Scientist: The target is a DUF2190 family protein from Rhodanobacteraceae: MSLQLRSSFDQIKTVQLTLAGATNAHVPVLQNGHLLIPTDYALANAINGFVYQSEISDAPKAAVAWSALDKLYWDNTAKVITNVATSNTLIGYALQDALSGDAITGLVAFNAFAA

The starting binder is a nanobody, numbered sequentially along its chain: EVQLVESGGGLVQPGGSLTLSCAASGFTYFYILMAWYRQAPGKKRELVAGIYSGGGTRYDDSVKGRFTISRDNAKNSVYLQMNSLRAEDTAVYYCARYERKSLFSSKEVWGQGTLVTVSS

Structure prediction before any mutation:
């Protein structure tokens, strides 16, 4: 019997929060050192849903190459995912190789609490 | 349905300047980025410059310092200022918008393109 690997896109973990600023669906925000991905548009001081763990793709990407299973970080200045750790927030792992010329990511195992 | 309308292409001499404009309408989803690509005859379509919804920009190395991407969110428009144009910048320039469809996918929308010819 061999090891079987399975992937599931229905393992999205969310929490409901009220943030001081307005939030836009799927535009990440850094809150208290954790990257969160809003599920919807919400005005300032209104409740929204926030993804804190999920497989994701097509996120904004820095002009760097990486390999599958590399640690990935959020650069809150440039608002992109990068493989550079310095001054950035760990947000998960690459699930695919990426080229420096890619404008958006492939699959990423995102976890706001990976650190 | 999102539609992109490009304008500003034309014939210009080497060293000249042009401004390309791209107006987006009909939004269904929030976008990841808007970008300018170009395609010269016989070549693959290549990213020239992009602006992410969060404000970050990026440029192909061949255009850094000469081209500037900007946006006007009130007009849903993105602009490419092209200075110090060279013959190798001759191409059809396409505006692209990457809409966030889900956590796993995006929808790419392309304009029809605008021709830039750099020739003496």
């Amino acid at each position: 019997m061999s090891l079987q690997l399975r992937s599931s896109f229905d393992q999205i973990k969310t929490v409901q929060l009220t943030l001081a600023g307005a939030t836009n669906a799927h535009v990440p925000v850094l809150q208290n050192g954790h990257l969160l991905i809003p599920t919807d548009y919400a005005l300032a001081n209104a409740i929204n849903g926030f993804v804190y763990q999920s497989e994701i793709s097509d996120a904004p990407k820095a002009a760097v190459a990486w390999s599958a299973l590399d640690k990935l970080y959020w650069d809150n200045t440039a608002k992109v995912i990068t493989n550079v750790a310095t001054s950035n927030t760990l947000i998960g792992y690459a699930l695919q190789d990426a080229l420096s010329g890619d404008a958006i990511t492939g699959l990423v195992a995102f976890n706001a609490f990976a650190a | 349905e999102v539609q992109l309308v490009e304008s500003g292409g034309g014939l210009v001499q080497p060293g000249g300047s042009l401004t390309l404009s791209c107006a987006a309408s009909g939004f269904t989803y929030f976008y990841i980025l808007m970008a300018w690509y170009r395609q010269a005859p016989g070549k693959k379509r290549e990213l020239v410059a992009g602006i992410y919804s969060g404000g970050g920009t990026r440029y192909d190395d061949s255009v850094k310092g000469r081209f500037t991407i900007s946006r006007d969110n009130a007009k849903n428009s993105v602009y490419l200022q092209m200075n110090s144009l060279r013959a190798e910048d001759t191409a059809v320039y396409y505006c692209a918008r990457y809409e966030r469809k889900s956590l796993f996918s995006s929808k790419e929308v392309w304009g029809q393109g605008t021709l830039v010819t750099v020739s003496s």

Where do they meet?

Colleague: All three binder CDRs reach a site of strands and loops, mainly around target Glu55 to Ala63 and Ser100 to Ile104. The structures and binding effects are all predictions, so experiments could tell a different story.

Scientist: Binder Arg100, in CDR3, lies against target His26 and Asp58 and hydrogen-bonds to the backbone of Ser57 and Asp58. What does R100N do to binding?

Colleague: It is predicted to impair it, so the start stays. No reliable bound arrangement emerges, but asparagine is probably too short to replace arginine's bonds.

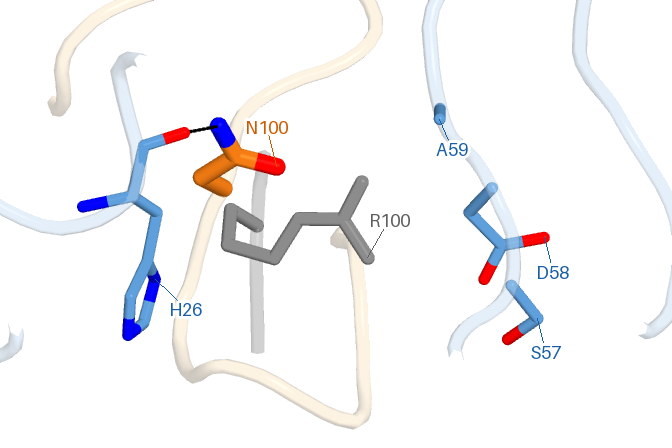
R100N near target His26, Ser57 and Asp58, with the old side chain gray, the new one orange and target residues blue. These views use one predicted model apiece and draw its polar contacts as dashes; the text counts only contacts that most of the models share.

Scientist: Binder Arg58, in CDR2, touches target Ala63 and hydrogen-bonds to the backbone of Ser100 and Asp102. Is R58L good or bad?

Colleague: Bad for predicted binding, compared with the start. Its placement is uncertain, though leucine's side chain cannot donate hydrogen bonds, which may explain the loss.

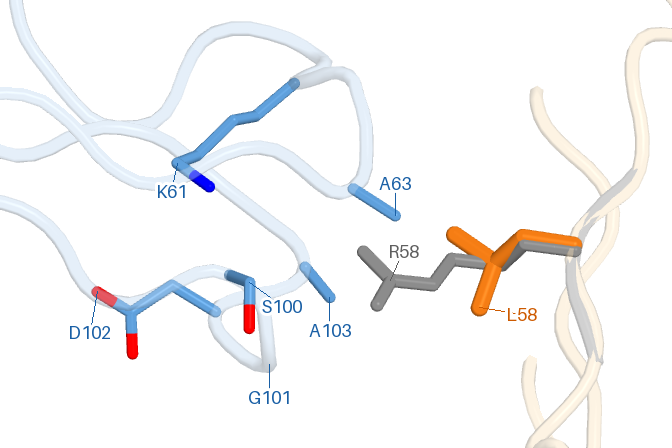
R58L overlaid on the earlier pose, near target Ala63, Ser100 and Asp102.

Scientist: How does R58I, replacing that same backbone-binding arginine, alter the interaction?

Colleague: The modelled interaction is diminished, with no dependable geometry. Isoleucine likewise suggests that hydrophobic bulk cannot stand in for those bonds.

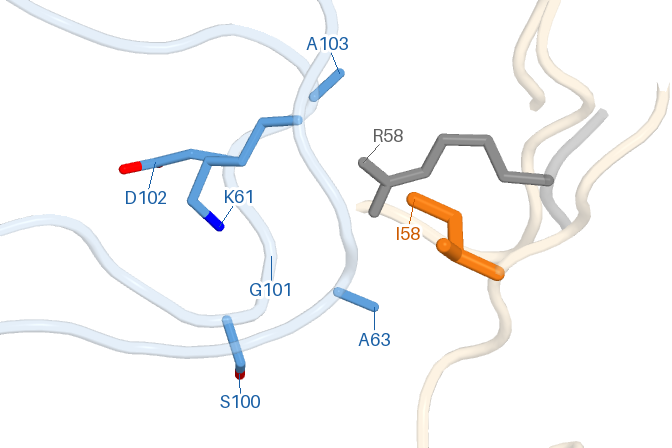
R58I near target Ala63, Ser100 and Asp102.

Scientist: Binder Tyr98, in CDR3, rests on target Ile104. Briefly, Y98D and binding?

Colleague: Impairs it, by prediction. The new contacts are unclear, but a small charged group is likely a poor partner for isoleucine.

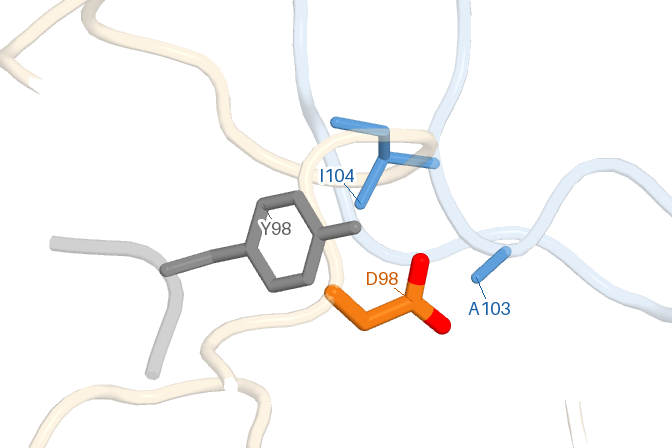
Y98D overlaid on the earlier pose, beside target Ala103 and Ile104.

Scientist: Binder Tyr52, in CDR2, contacts target Pro60, Val80 and Ala103 and hydrogen-bonds to the backbone of Lys61 and Ala103. Is Y52T good or bad together with R58Y, which replaces the arginine holding the nearby target loop?

Colleague: Bad in the predictions, so the start remains the best design so far. The variant has no convincing placement. Both mutations could remove backbone bonds, and their shares cannot be separated.

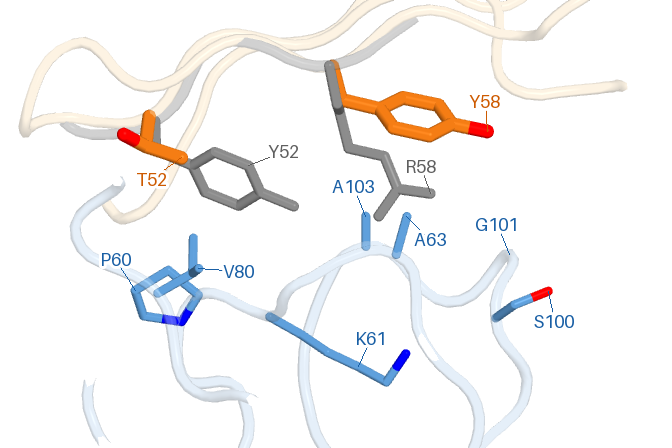
Y52T and R58Y overlaid on the earlier pose, near target Pro60, Lys61, Ser100 and Ala103.

Scientist: Binder Gly56, in CDR2, only grazes target Ala78. How does G56S alter the interaction?

Colleague: The predicted interaction is greatly enhanced, making this the best design so far. Serine sits against target Ala78 and hydrogen-bonds to its backbone, apparently turning a glancing contact into an anchor.

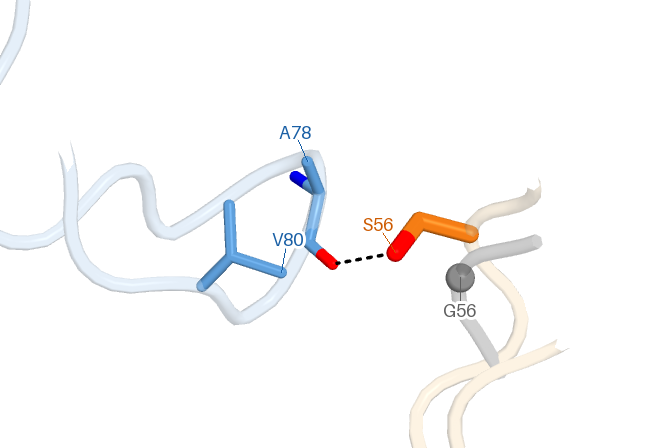
G56S beside target Ala78 and Val80.

Scientist: With Ser56 carried forward, what does R100L do, replacing the arginine bonded to target Ser57 and Asp58?

Colleague: It severely impairs computed binding. No trustworthy arrangement emerges; leucine offers hydrocarbon but presumably misses arginine's polar tip.

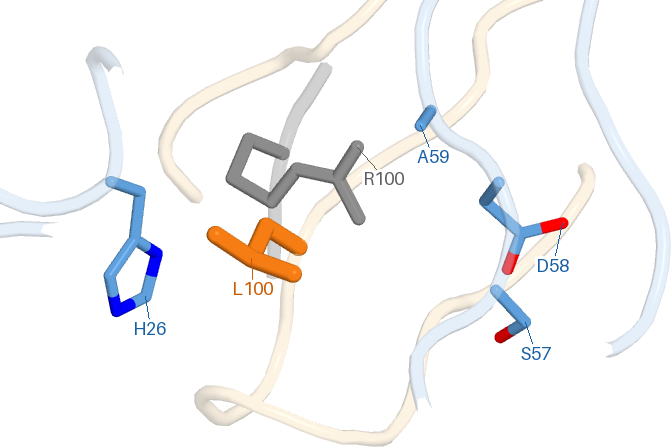
R100L near target His26, Ser57 and Asp58.

Scientist: Is R100S good or bad, putting a small polar residue at those same contacts?

Colleague: Very bad for predicted binding. Serine hydrogen-bonds to target His26, but both backbone bonds disappear, as does binder Leu33's contact with target Ala103. Polarity without reach seems insufficient.

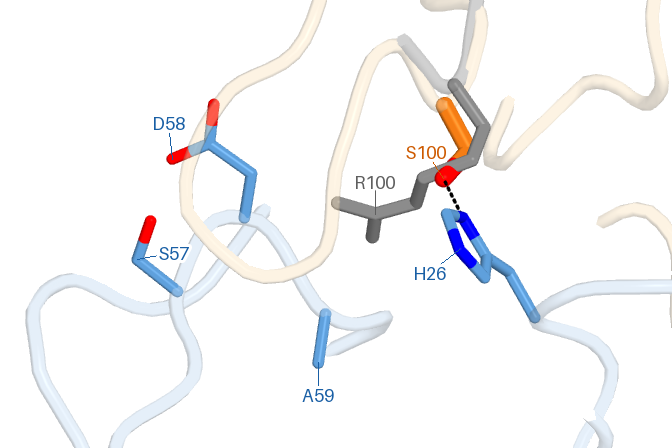
R100S near target His26, Ser57 and Asp58.

Scientist: Binder Glu108, in CDR3, has no lasting contact with the target. How does E108I alter things?

Colleague: The modelled interaction is enhanced, and Ile108 joins Ser56 in the best design so far. It makes no stable target contact either, although binder Ile32 now reaches target Ile104. The effect may be indirect; the contacts do not establish a cause.

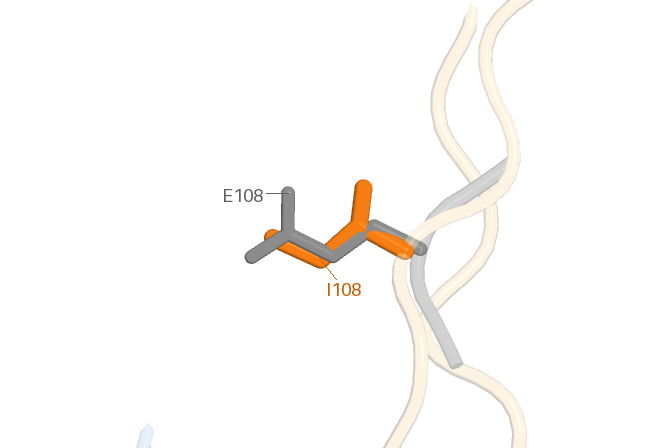
E108I, with no target residue close enough to be drawn.

Scientist: Binder Ser106, in CDR3, nestles against target Asp58, hydrogen-bonding through both backbone and side chain. S106K and binding?

Colleague: It is expected to impair it sharply, and the bound geometry is unresolved. Although lysine complements aspartate's charge, it is probably too long for this close pairing.

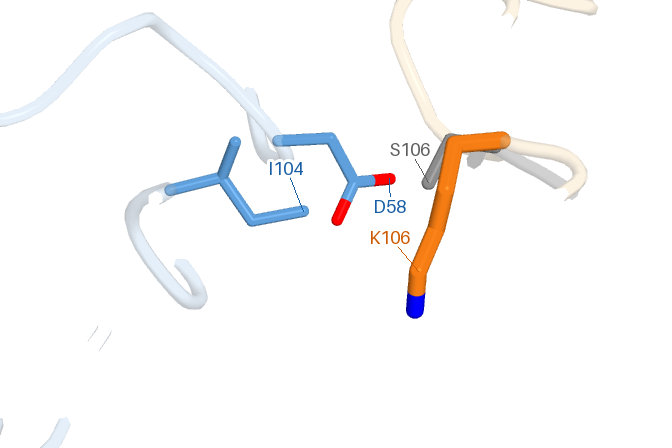
S106K near target Asp58 and Ile104.

Scientist: Back at binder Arg100, which spans target His26, Ser57 and Asp58, is R100Y good or bad?

Colleague: Very bad, as modelled. Tyrosine keeps only the His26 contact. Binder Phe30 also loses target Ala25, and binder Leu103 loses its backbone bond to target Ser57. The ring seems to unsettle neighboring contacts without replacing arginine's bonds.

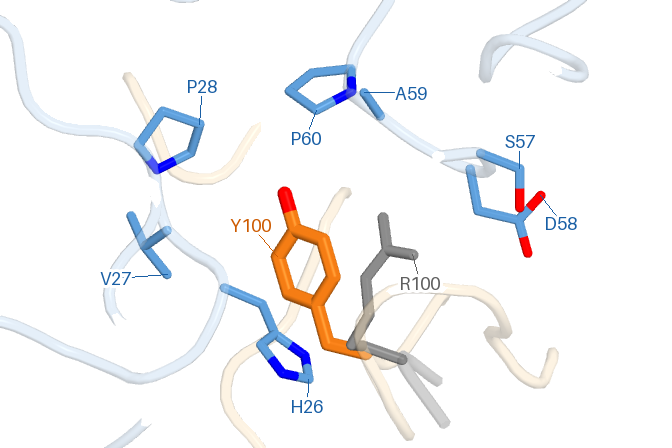
R100Y among target His26, Val27, Ser57 and Asp58.

Scientist: How does Y52M alter the interaction, replacing the binder's ring against target Pro60, Val80 and Ala103?

Colleague: The predicted interaction is greatly diminished. Methionine's contacts cannot be assigned reliably, but it lacks both the flat ring and the hydroxyl, so packing and hydrogen bonding may both suffer.

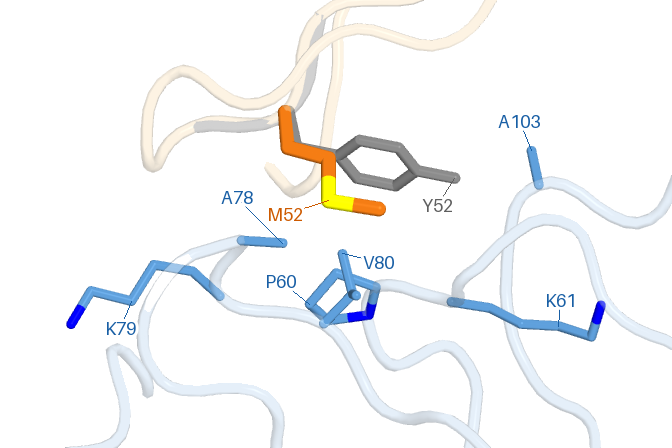
Y52M overlaid on the earlier pose, near target Pro60, Lys61, Val80 and Ala103.

Scientist: Binder Ser56 touches target Ala78 and bonds to its backbone. What does S56V do to binding?

Colleague: It impairs predicted binding, so serine stays. Valine still touches Ala78 but loses the bond, and binder Tyr52 loses its packing against target Ala103. That suggests serine's hydroxyl matters more than simply filling space.

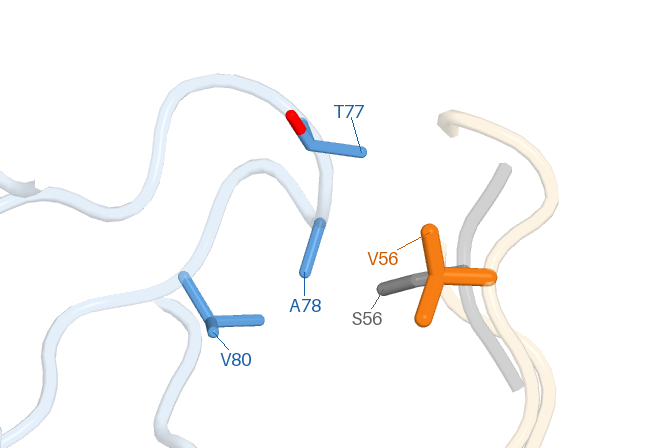
S56V beside target Thr77, Ala78 and Val80.

Scientist: In CDR3, binder Lys101 has no persistent target contact, while Phe104 touches target Ile12 and Glu55 and bonds through its backbone to Ser57. Are K101L and F104M together good or bad?

Colleague: Good for computed binding, and both enter the best design so far. Binder Met104 keeps the Ser57 bond and Glu55 contact, exchanging target Ile12 for Ile56, while binder Leu101 finds no regular partner. Flexible methionine may fit that strand better, but neither mutation can be credited alone.

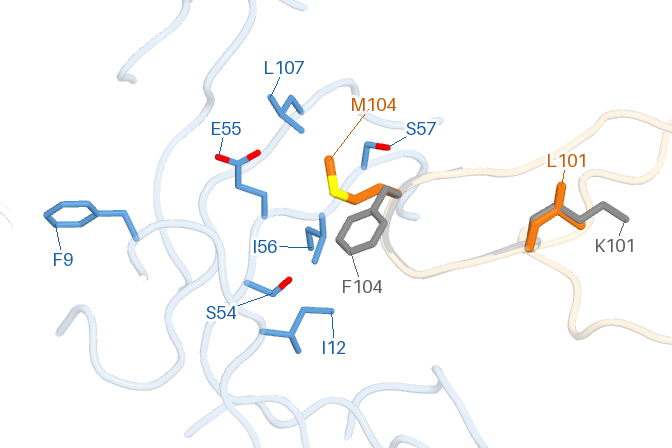
F104M and K101L, with target Ile12, Glu55, Ile56 and Ser57.

Scientist: Binder Ile32, in CDR1, touches target Asp58, Pro60 and Ile104. How does I32L alter the interaction?

Colleague: It is strongly diminished in the prediction. Leucine retains only the Asp58 contact. The two side chains are the same size, so the position of the branch probably determines the fit.

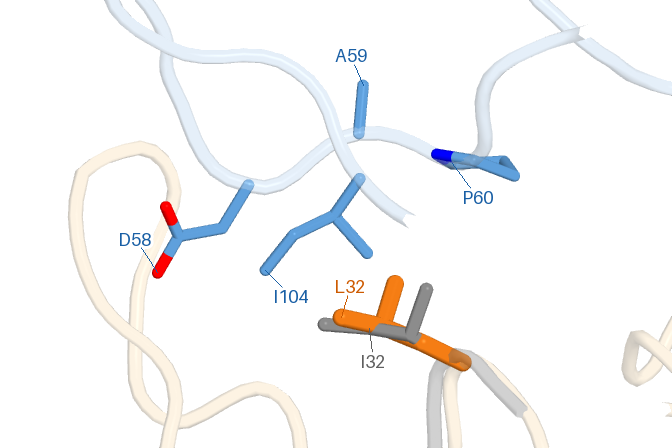
I32L near target Asp58, Pro60 and Ile104.

Scientist: Binder Gly54, in CDR2, just brushes target Lys79. G54E and binding?

Colleague: Essentially no predicted effect, so glycine stays. Glutamate lies against Lys79, but any charge attraction may be offset by the cost of shedding water.

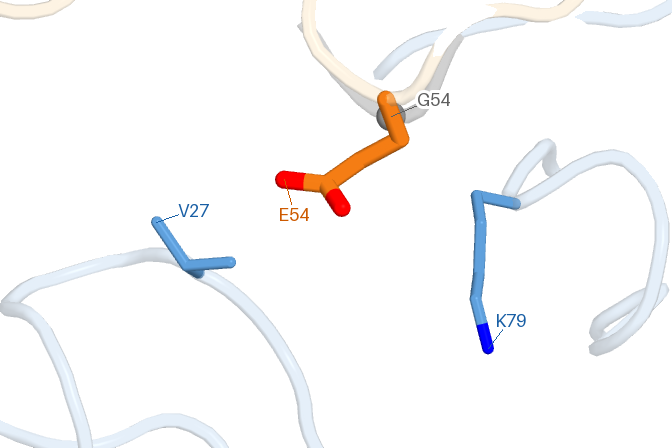
G54E near target Val27 and Lys79.

Scientist: Binder Arg58 now touches target Ala63 and bonds to the backbone of Ser100, Gly101 and Asp102. Is R58I good or bad in this background?

Colleague: Very bad for predicted binding against the best design so far. Again there is no reliable placement, and losing arginine's hydrogen bonds is the likely cause.

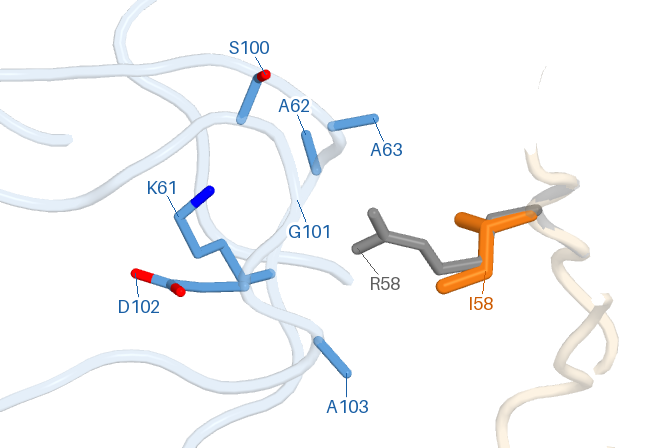
R58I overlaid on the earlier pose, near target Ala63, Ser100, Gly101 and Asp102.

Scientist: Which design is best overall?

Colleague: The one carrying G56S, E108I, K101L and F104M, predicted to bind far better than the start: EVQLVESGGGLVQPGGSLTLSCAASGFTYFYILMAWYRQAPGKKRELVAGIYSGGSTRYDDSVKGRFTISRDNAKNSVYLQMNSLRAEDTAVYYCARYERLSLMSSKIVWGQGTLVTVSS

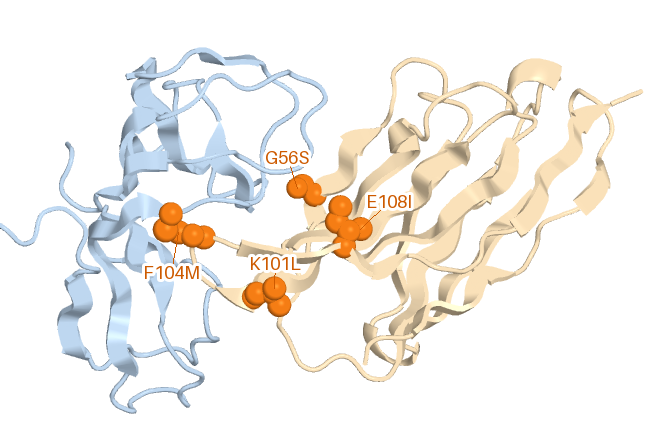
The final complex, with the target pale blue, the binder pale orange and side chains differing from the start as orange spheres.

Scientist: So what does this target want from a binder?

Colleague: The predictions favor hydrogen bonds to its backbone, from side chains of suitable reach: long arginines at binder positions 58 and 100, tyrosine at 52 and a small serine at 56. Binder Ser106 pairs closely with target Asp58, while the backbone of binder residues 103 and 104 holds target Ser57.

They also favor well-shaped packing, with binder Ile32 and Tyr52 against target Pro60, and binder Ile32 and Tyr98 against target Ile104. In the binder's CDR3, Met104 and Leu101 are favored as a pair, and Ile108 for less clear reasons. They argue against replacing either arginine, giving up the tyrosine rings, or putting valine at 56, lysine at 106 or even leucine at 32.